The target is a recombinase family protein from Mycobacterium, and the sequence used here may represent just one of its domains.

Target sequence: MAQKQAASEPMQPLMFGYTRVSTDEQVNGYGLDAQRDTIDSQANRRGWTVEHFADEGVSGKAIGPQLQEVLQLLASGQGDGLVVAKLDRLSRSIVNASNIIESAQAQGWSLVILDLGVGASRGVV

Starting binder, an 85-residue miniprotein: MKTVEELVDELEEALKKRKKEYESGDFSLESYRHLKKAFDKVVEKAEEEDYEFSYEEMKIVFLSIILLHDLKKALEERERRRRRR

Backbone model:
Amino acid sequence: MAQKQAASEPMQPLMFGYTRVSTDEQVNGYGLDAQRDTIDSQANRRGWTVEHFADEGVSGKAIGPQLQEVLQLLASGQGDGLVVAKLDRLSRSIVNASNIIESAQAQGWSLVILDLGVGASRGVV
Amino acid sequence: MKTVEELVDELEEALKKRKKEYESGDFSLESYRHLKKAFDKVVEKAEEEDYEFSYEEMKIVFLSIILLHDLKKALEERERRRRRR
């Protein structure tokens, strides 16, 4: 499986930008726009193509429907990575976070958490 | 019996030490084992208590997951090179 997608894929990075707000965060006005703007800014600096996915009113302890879709797209080789603005936008569940990181490494896509640092390298920045 | 908070403090200390070793190339199987054990204690206790991590605690946990994967990958590559004929 190590050689799986390499030769047939375009070399342009296609990143899936994921944003999430809980019900409480929606009420307090902390919005998806700020997260999206942060992701877009990094994408412009790095030369990424970004498709945005957002879960509204979803707890960080669950994998929301849009995050599930992103993970399925990545598992099937339809993108190069997942980008989130902060750690807790990815997950507040240790088990879910660990599984996502393991999937990224096993399936060969990048997980970029901008709060930790800048990068689009394999694995986590 | 230690609290989740105390276990996270221990994890943070392990994370700091083993990250320095990783960055300098001075890591070993013990680097991985120590960090993994500290991480597993946090996870196990937090699950038992349905513990709510603070944001700072979540950062420590996530950084530990990342370093564990990096250490494992680096150690596997070192082992692969050692086994070549």

The site is largely helical. The target's Leu87, Leu90, Ile94, Ala97, Ile101 and Leu116, with Ile113 from a strand, offer a nonpolar surface. Around them lie a loop from Ser91 to Ser93 and the polar residues Asp88, Ser98, Glu102, Gln105 and Asp115. The binder meets this site mainly with its third helix, helped by its second helix and the loop between them.

All structures and binding changes described here are computed predictions, with no laboratory measurement behind them. Each variant is made from, and compared with, the best design so far, called the parent. Replacements are always in the binder.

Aspartate in place of Glu52 leaves predicted binding about where it was. The glutamate, in the binder's loop, only grazes the target's Lys61, and the shorter aspartate only grazes the target's Arg92. The charge is conserved and neither side chain is firmly engaged, which probably explains the indifference. The parent is kept.

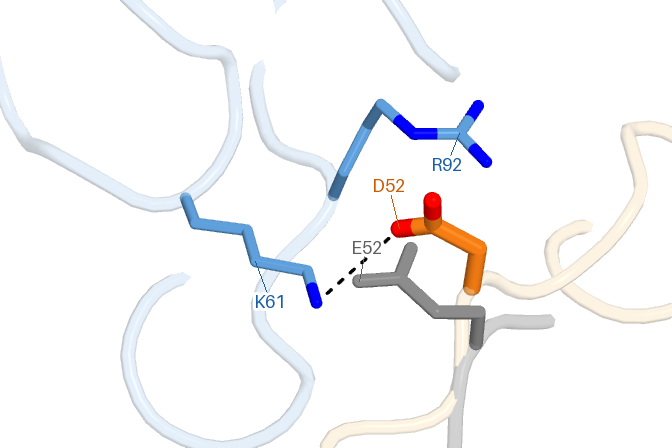
Aspartate in place of Glu52 near the target's Lys61 and Arg92, with the old side chain gray, the new one orange and target residues blue. Each close-up shows one of several predicted models, with close polar atoms joined by dashes; a bond that most other predictions lack is treated as absent in the text.

With phenylalanine in place of His69 and asparagine in place of Arg84, the binder's predicted hold tightens. In the third helix, histidine lies against the target's Ile101, Glu102 and Gln105 and hydrogen-bonds to the last. Phenylalanine keeps these neighbors without the bond, and the binder's Ile66 gains contact with Ile101. Position 84 has no lasting contact in either form, so a nonpolar ring beside Ile101 is the likelier cause, though the replacements are not tested apart. Both are carried forward.

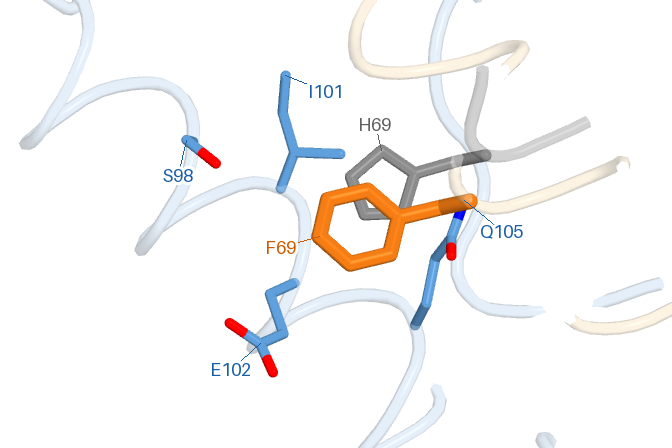
Phenylalanine in place of His69, with the target's Ser98, Ile101, Glu102 and Gln105.

In the modelled complex, the variant with methionine in place of Phe62 and valine in place of Ile66 binds less favorably than the parent. Phe62, on the third helix, rests on the target's Leu87, Ala97 and Ile113, while Ile66, a turn along, meets the target's Ile101. The variant cannot be placed reliably. Loss of a broad ring from the nonpolar surface is a plausible cause, but valine's share is unknown. Neither is kept.

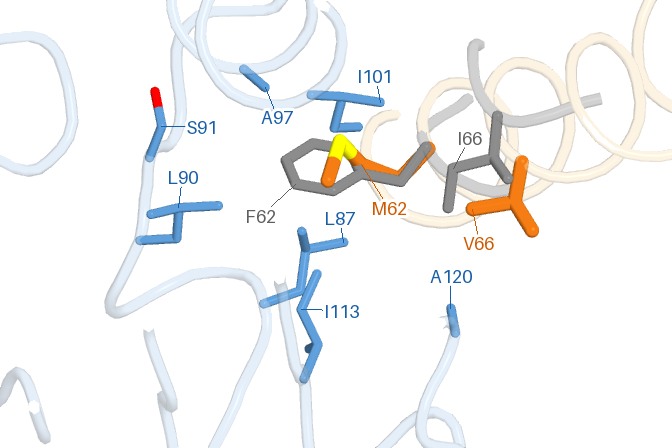
Methionine in place of Phe62 and valine in place of Ile66, with the target's Leu87, Ala97, Ile101 and Ile113.

The variant with tyrosine in place of Lys59 is predicted to associate less readily than the parent. Although charged at its tip, this third-helix lysine has a hydrocarbon stem suited to its target neighbors, Leu87 and Leu116. With tyrosine, no dependable arrangement of the complex emerges. A rigid ring may fit poorly where a slender chain can bend, and lysine stays.

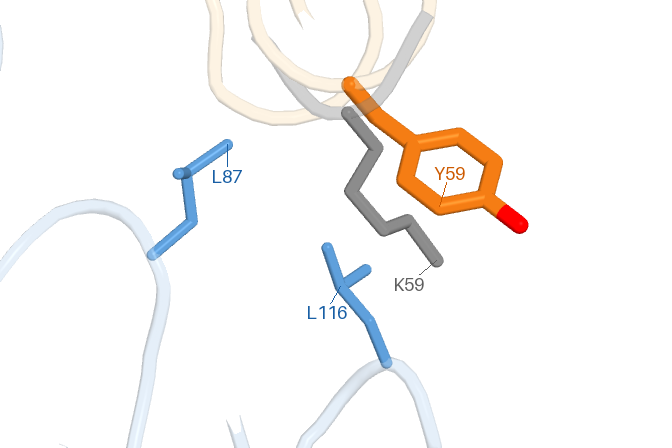
Tyrosine in place of Lys59, with the target's Leu87 and Leu116.

Methionine in place of Ile66, together with tyrosine in place of Phe69, impairs predicted binding. Both parent residues touch the target's Ile101, and the ring also reaches its Glu102 and Gln105. The variant's position on the target is uncertain, so contacts cannot show whether the longer chain or the added hydroxyl is responsible. The parent stands.

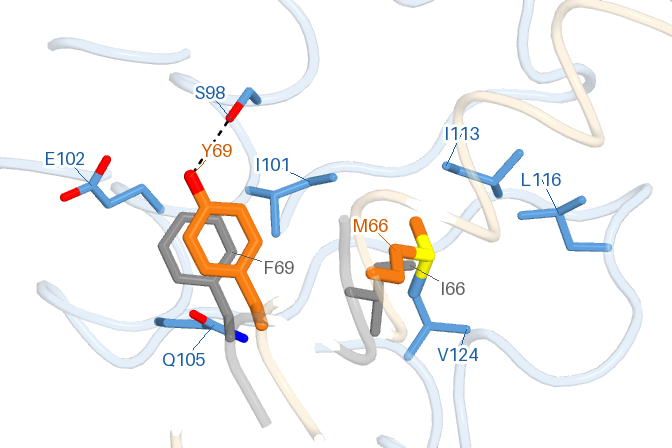
Methionine in place of Ile66 and tyrosine in place of Phe69, with the target's Ile101, Glu102 and Gln105.

With serine in place of Ile65 and asparagine in place of Asp70, the computed hold loosens. In the parent's third helix, Ile65 covers the target's Ser98 and Ile101, and Asp70 hydrogen-bonds to the target's Gln105. The new residues merely brush these partners. The binder's Phe62 gains the target's Ile101 and Leu116, but Lys59 loses the target's Leu87, and Phe69 its Ile101 and Glu102. Lost nonpolar bulk and the lost bond may both matter, and the pair is dropped.

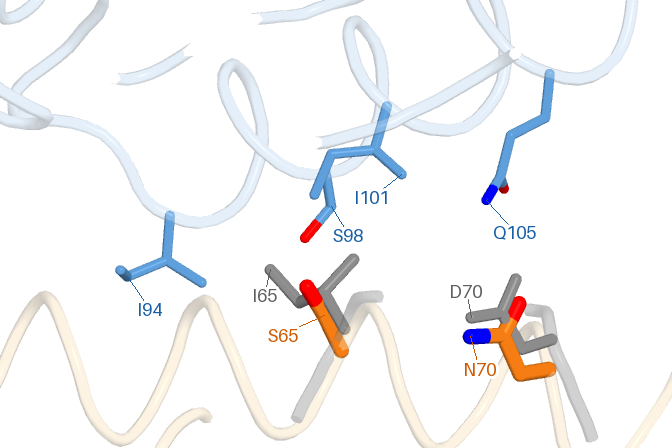
Serine in place of Ile65 and asparagine in place of Asp70, with the target's Ser98, Ile101 and Gln105.

In the modelled complex, the variant with tryptophan in place of Met58 binds far more favorably than the parent. Methionine, early in the third helix, touches the target's Leu87 and Arg92. Tryptophan keeps both, spreads over the target's Ser91, Ser93, Ile94 and Ala97, and hydrogen-bonds to the backbone of Ser91. The binder's Phe62 also picks up the target's Leu90, Ile101 and Leu116.

The indole seems well matched to a place where a loop borders nonpolar side chains, since it offers a wide face for packing and an NH for a backbone carbonyl. Here the gain belongs to a single replacement, and the variant becomes the parent.

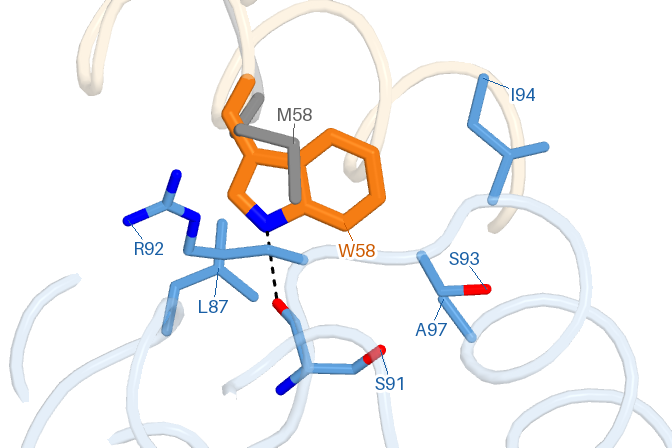
Tryptophan in place of Met58, with the target's Leu87, Ser91, Arg92, Ser93, Ile94 and Ala97.

The variant with phenylalanine in place of Tyr55 and glutamine in place of Phe69 is expected to associate far less readily. Tyr55, near the start of the third helix, lies against the target's Leu87 and Asp88 and hydrogen-bonds to its Asp115. Phe69 now covers the target's Ser98, Ile101 and Glu102. The variant has no trustworthy bound geometry, but removing a hydroxyl at one end and a ring at the other could weaken both ends of the interface. It is set aside.

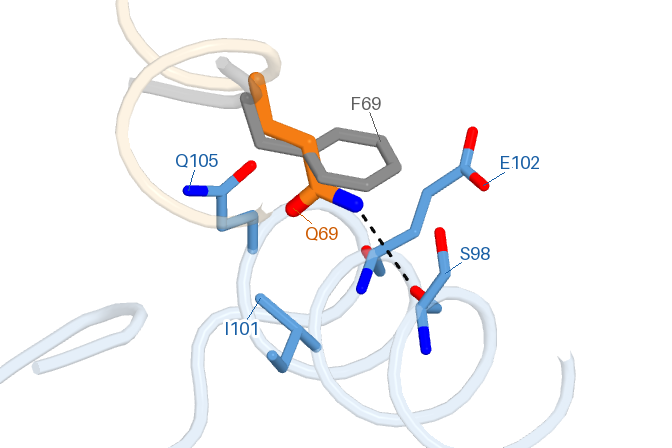
Glutamine in place of Phe69, with the target's Ser98, Ile101, Glu102 and Gln105.

Leucine in place of Glu49, together with glutamine in place of Trp58, greatly impairs predicted binding. Position 49, in the second helix, has no regular target partner before or after. Glutamine only skims the target's Leu87, Asp88 and Arg92, giving up the indole's broad packing and its bond to the target's Ser91. That loss is the more likely explanation, and the parent is retained.

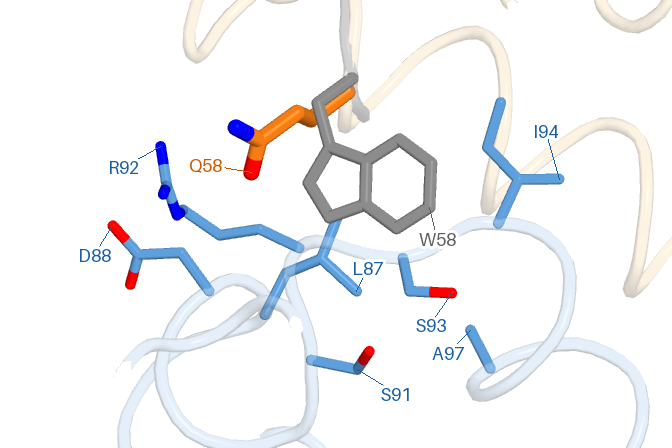
Glutamine in place of Trp58, with the target's Leu87, Asp88, Ser91 and Arg92.

With methionine in place of Lys59 and arginine in place of Phe62, the predicted hold is far looser. The parent's lysine lies along the target's Leu87 and Leu116, and its phenylalanine sits among the target's Leu87, Leu90, Ala97, Ile101, Ile113 and Leu116. Neither new side chain can be located with confidence. Burying arginine's charge in such oily surroundings should be costly, although methionine may contribute too. Both are discarded.

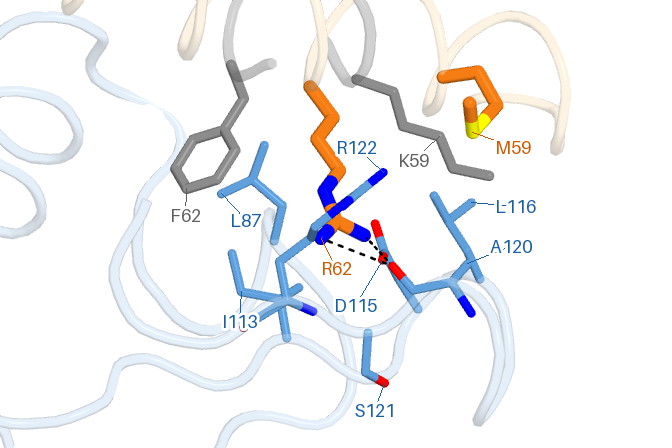
Arginine in place of Phe62 and methionine in place of Lys59, with the target's Leu87, Ile113, Asp115 and Leu116.

In the modelled complex, the variant with isoleucine in place of Trp58 and asparagine in place of Phe69 binds far less favorably. It removes the rings that cover the target's Ser91 loop and the area around its Ile101, and it settles into no convincing orientation. Isoleucine is nonpolar but lacks the indole's reach and hydrogen-bond donor, while asparagine is small and polar. Either could account for the decline, and neither is adopted.

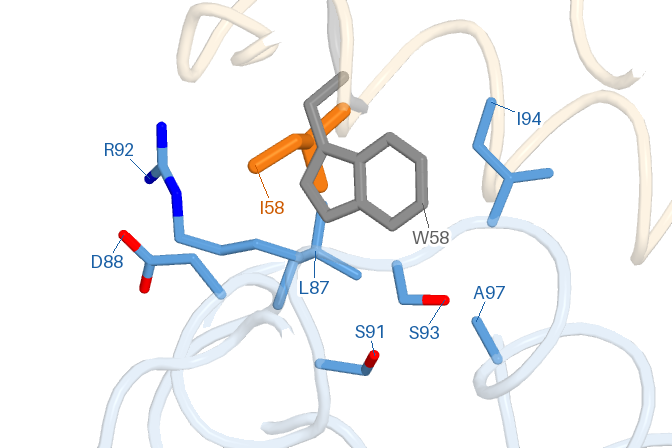
Isoleucine in place of Trp58, with the target's Leu87, Ser91, Arg92 and Ile94.

The variant with isoleucine in place of Lys59 and glutamine in place of Ile65 is predicted to associate less readily. Isoleucine keeps the target's Leu116 but loses its Leu87. Glutamine trades packing against the target's Ser98 and Ile101 for a hydrogen bond to the backbone of its Ile94. The binder's Val43 and Phe69 gain contact with the target's Ile94 and Gln105, respectively. These additions apparently fail to repay the lost packing, and the parent is unchanged.

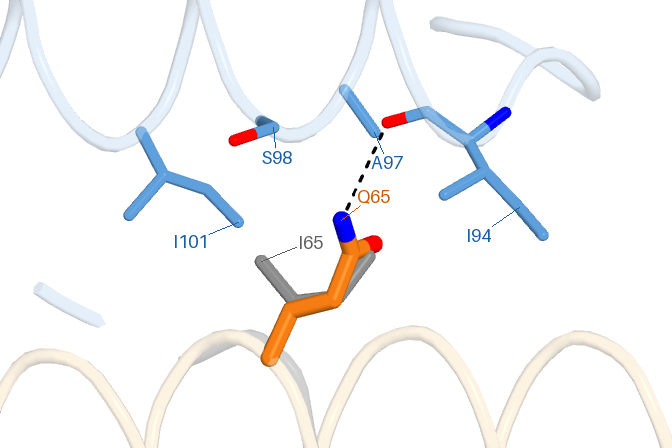
Glutamine in place of Ile65, with the target's Ile94, Ala97, Ser98 and Ile101.

Lysine in place of Glu48, together with valine in place of Ile66, improves predicted binding. Position 48, in the second helix, makes no persistent target contact with either charge, and valine touches the target's Ile101 as isoleucine does. The contacts do not explain the gain. Valine is evidently acceptable in this setting, which hints that its earlier setback owes more to the accompanying loss of the binder's Phe62. Both replacements pass into the new parent.

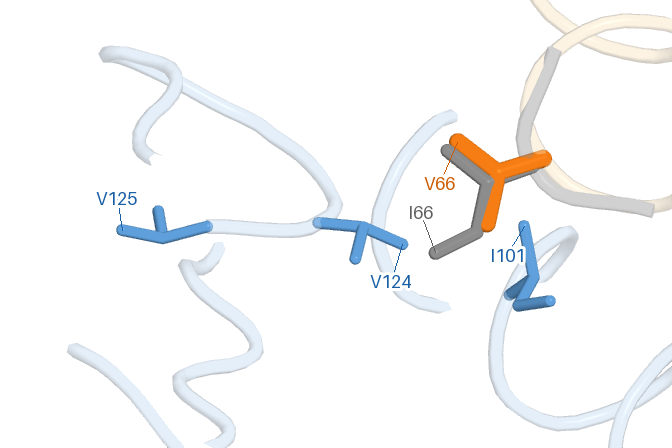
Valine in place of Ile66, with the target's Ile101, Val124 and Val125.

With tyrosine in place of both Ser54 and Trp58, the computed hold is looser. In the binder's loop, position 54 loses a faint touch on the target's Arg92. Tyr58 preserves contact with the target's Leu87, Ser91 and Arg92, and even the backbone bond, but misses its Ser93, Ile94 and Ala97. The binder's Phe62 loses the target's Leu90, while Glu52 gains a salt bridge to the target's Arg92 and Phe53 meets its Ile94. The result suggests that the indole's breadth matters as well as its hydrogen bond. The parent stays.

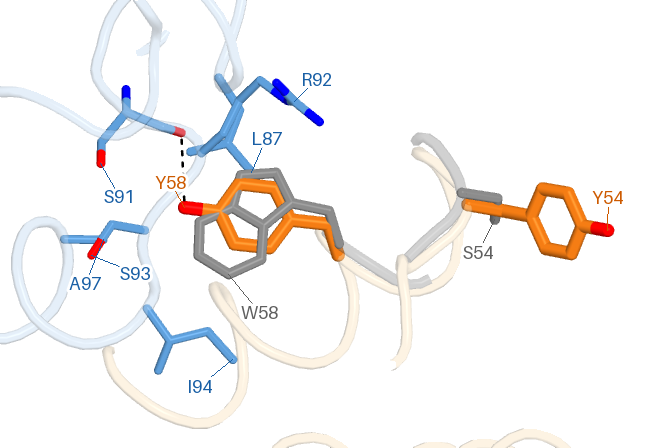
Tyrosine in place of Trp58 and of Ser54, with the target's Leu87, Ser91, Arg92, Ile94 and Ala97.

In the modelled complex, the variant with isoleucine in place of Phe69 and glutamine in place of Lys73 binds less favorably. Isoleucine retains the target's Ile101 and Glu102 but not its Ser98. A turn further along the helix, glutamine hydrogen-bonds to the target's Gln105, which lysine scarcely reaches. A bond at the rim must compete with water and may be worth less than the ring's coverage. The pair is not kept.

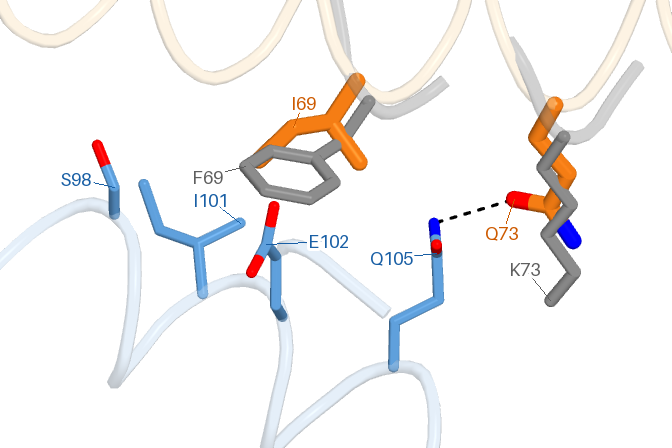
Isoleucine in place of Phe69 and glutamine in place of Lys73, with the target's Ser98, Ile101, Glu102 and Gln105.

The variant with valine in place of Phe53 and isoleucine in place of Val66 is expected to associate far less readily. Position 66 touches the target's Ile101 either way. In the binder's loop, however, the backbone hydrogen bond from Phe53 to the target's Arg92 disappears, and valine finds no stable partner. A side chain can influence a backbone bond by shaping its loop, which may be happening here, though the return to isoleucine could also cost something. The parent is retained.

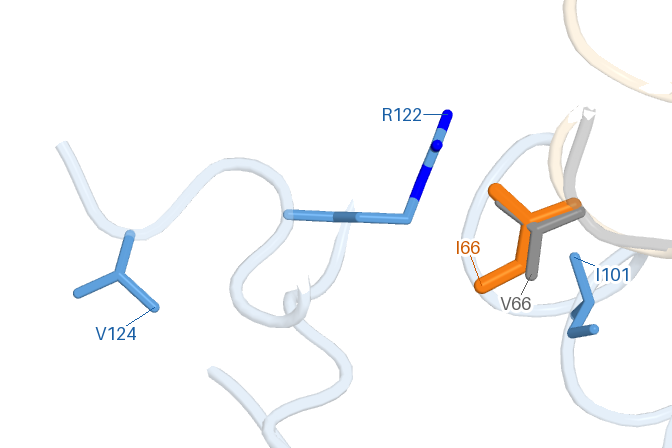
Isoleucine in place of Val66, with the target's Ile101, Arg122 and Val124.

Histidine in place of Phe39, together with arginine in place of Tyr55, greatly impairs predicted binding. Position 39, in the second helix, exchanges a glancing contact with the target's Ile94 for one with its Ser98. Tyr55 packs against the target's Leu87 and Asp88 and hydrogen-bonds to its Asp115 and the Leu87 backbone, whereas arginine hardly reaches the target's Asp115 and Leu116.

The whole binder shifts. Its Trp58 loses both packing and bond to the target's Ser91, and Phe62 loses the target's Leu90, although Phe53 and Phe69 gain the target's Ile94 and Gln105. A positive charge near acidic residues seems to be no substitute for the tyrosine's fit, but the histidine's part cannot be separated. Neither is carried forward.

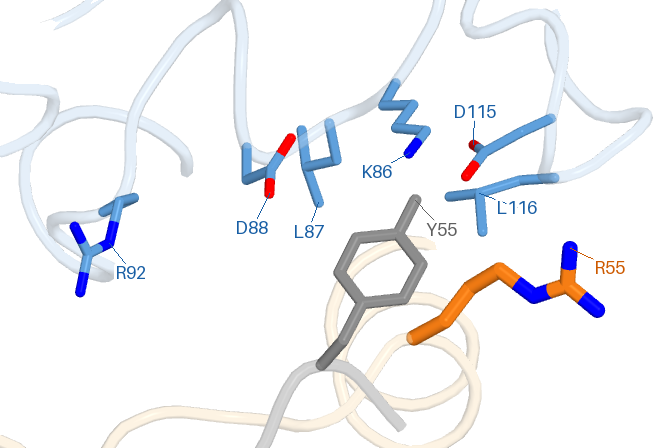
Arginine in place of Tyr55, with the target's Leu87, Asp88, Asp115 and Leu116.

The best design overall has lysine in place of Glu48, tryptophan in place of Met58, valine in place of Ile66, phenylalanine in place of His69 and asparagine in place of Arg84. It is predicted to bind far better than the starting design, and its interface is modelled with confidence.

Final sequence: MKTVEELVDELEEALKKRKKEYESGDFSLESYRHLKKAFDKVVEKAEKEDYEFSYEEWKIVFLSIVLLFDLKKALEERERRRRNR

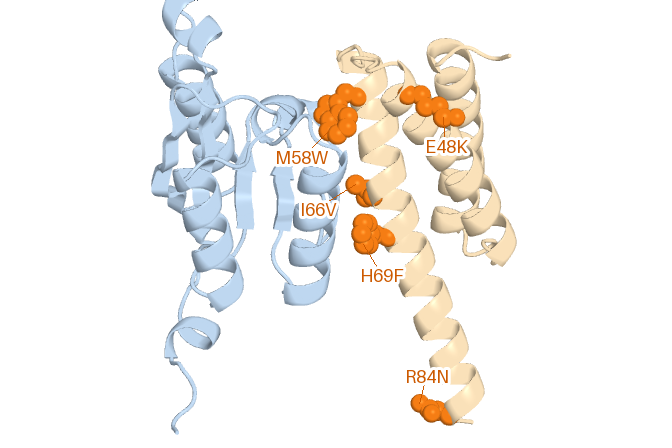
The whole final complex, with the target pale blue, the binder pale orange and side chains that differ from the start shown as orange spheres.

Against this target, the predictions favor a helix with an aromatic and aliphatic face, bordered by hydrogen bonds. The clearest preference is for tryptophan at binder position 58, spanning the target's Ser91 loop and the adjacent nonpolar surface while bonding to the backbone. The favored face continues with phenylalanine at 62 in the hydrophobic center, then isoleucine at 65, valine at 66 and phenylalanine at 69 around the target's Ile101. The binder's Val43 and Val61 cover the target's Ile94, and its flexible Lys59 lies along the target's Leu87 and Leu116. At the borders, the binder's Tyr55, Asp70 and Phe53 backbone bond to the target's Asp115, Gln105 and Arg92, respectively.

The predictions disfavor tyrosine at binder position 59. With less certainty, because the evidence comes from paired replacements, they also disfavor smaller side chains at 58, a charge or loss of the ring at 62, polar residues at 65 and 69, and the loss of Phe53 or Tyr55. Above all, they favor preserving close nonpolar packing over trading it for an extra polar contact.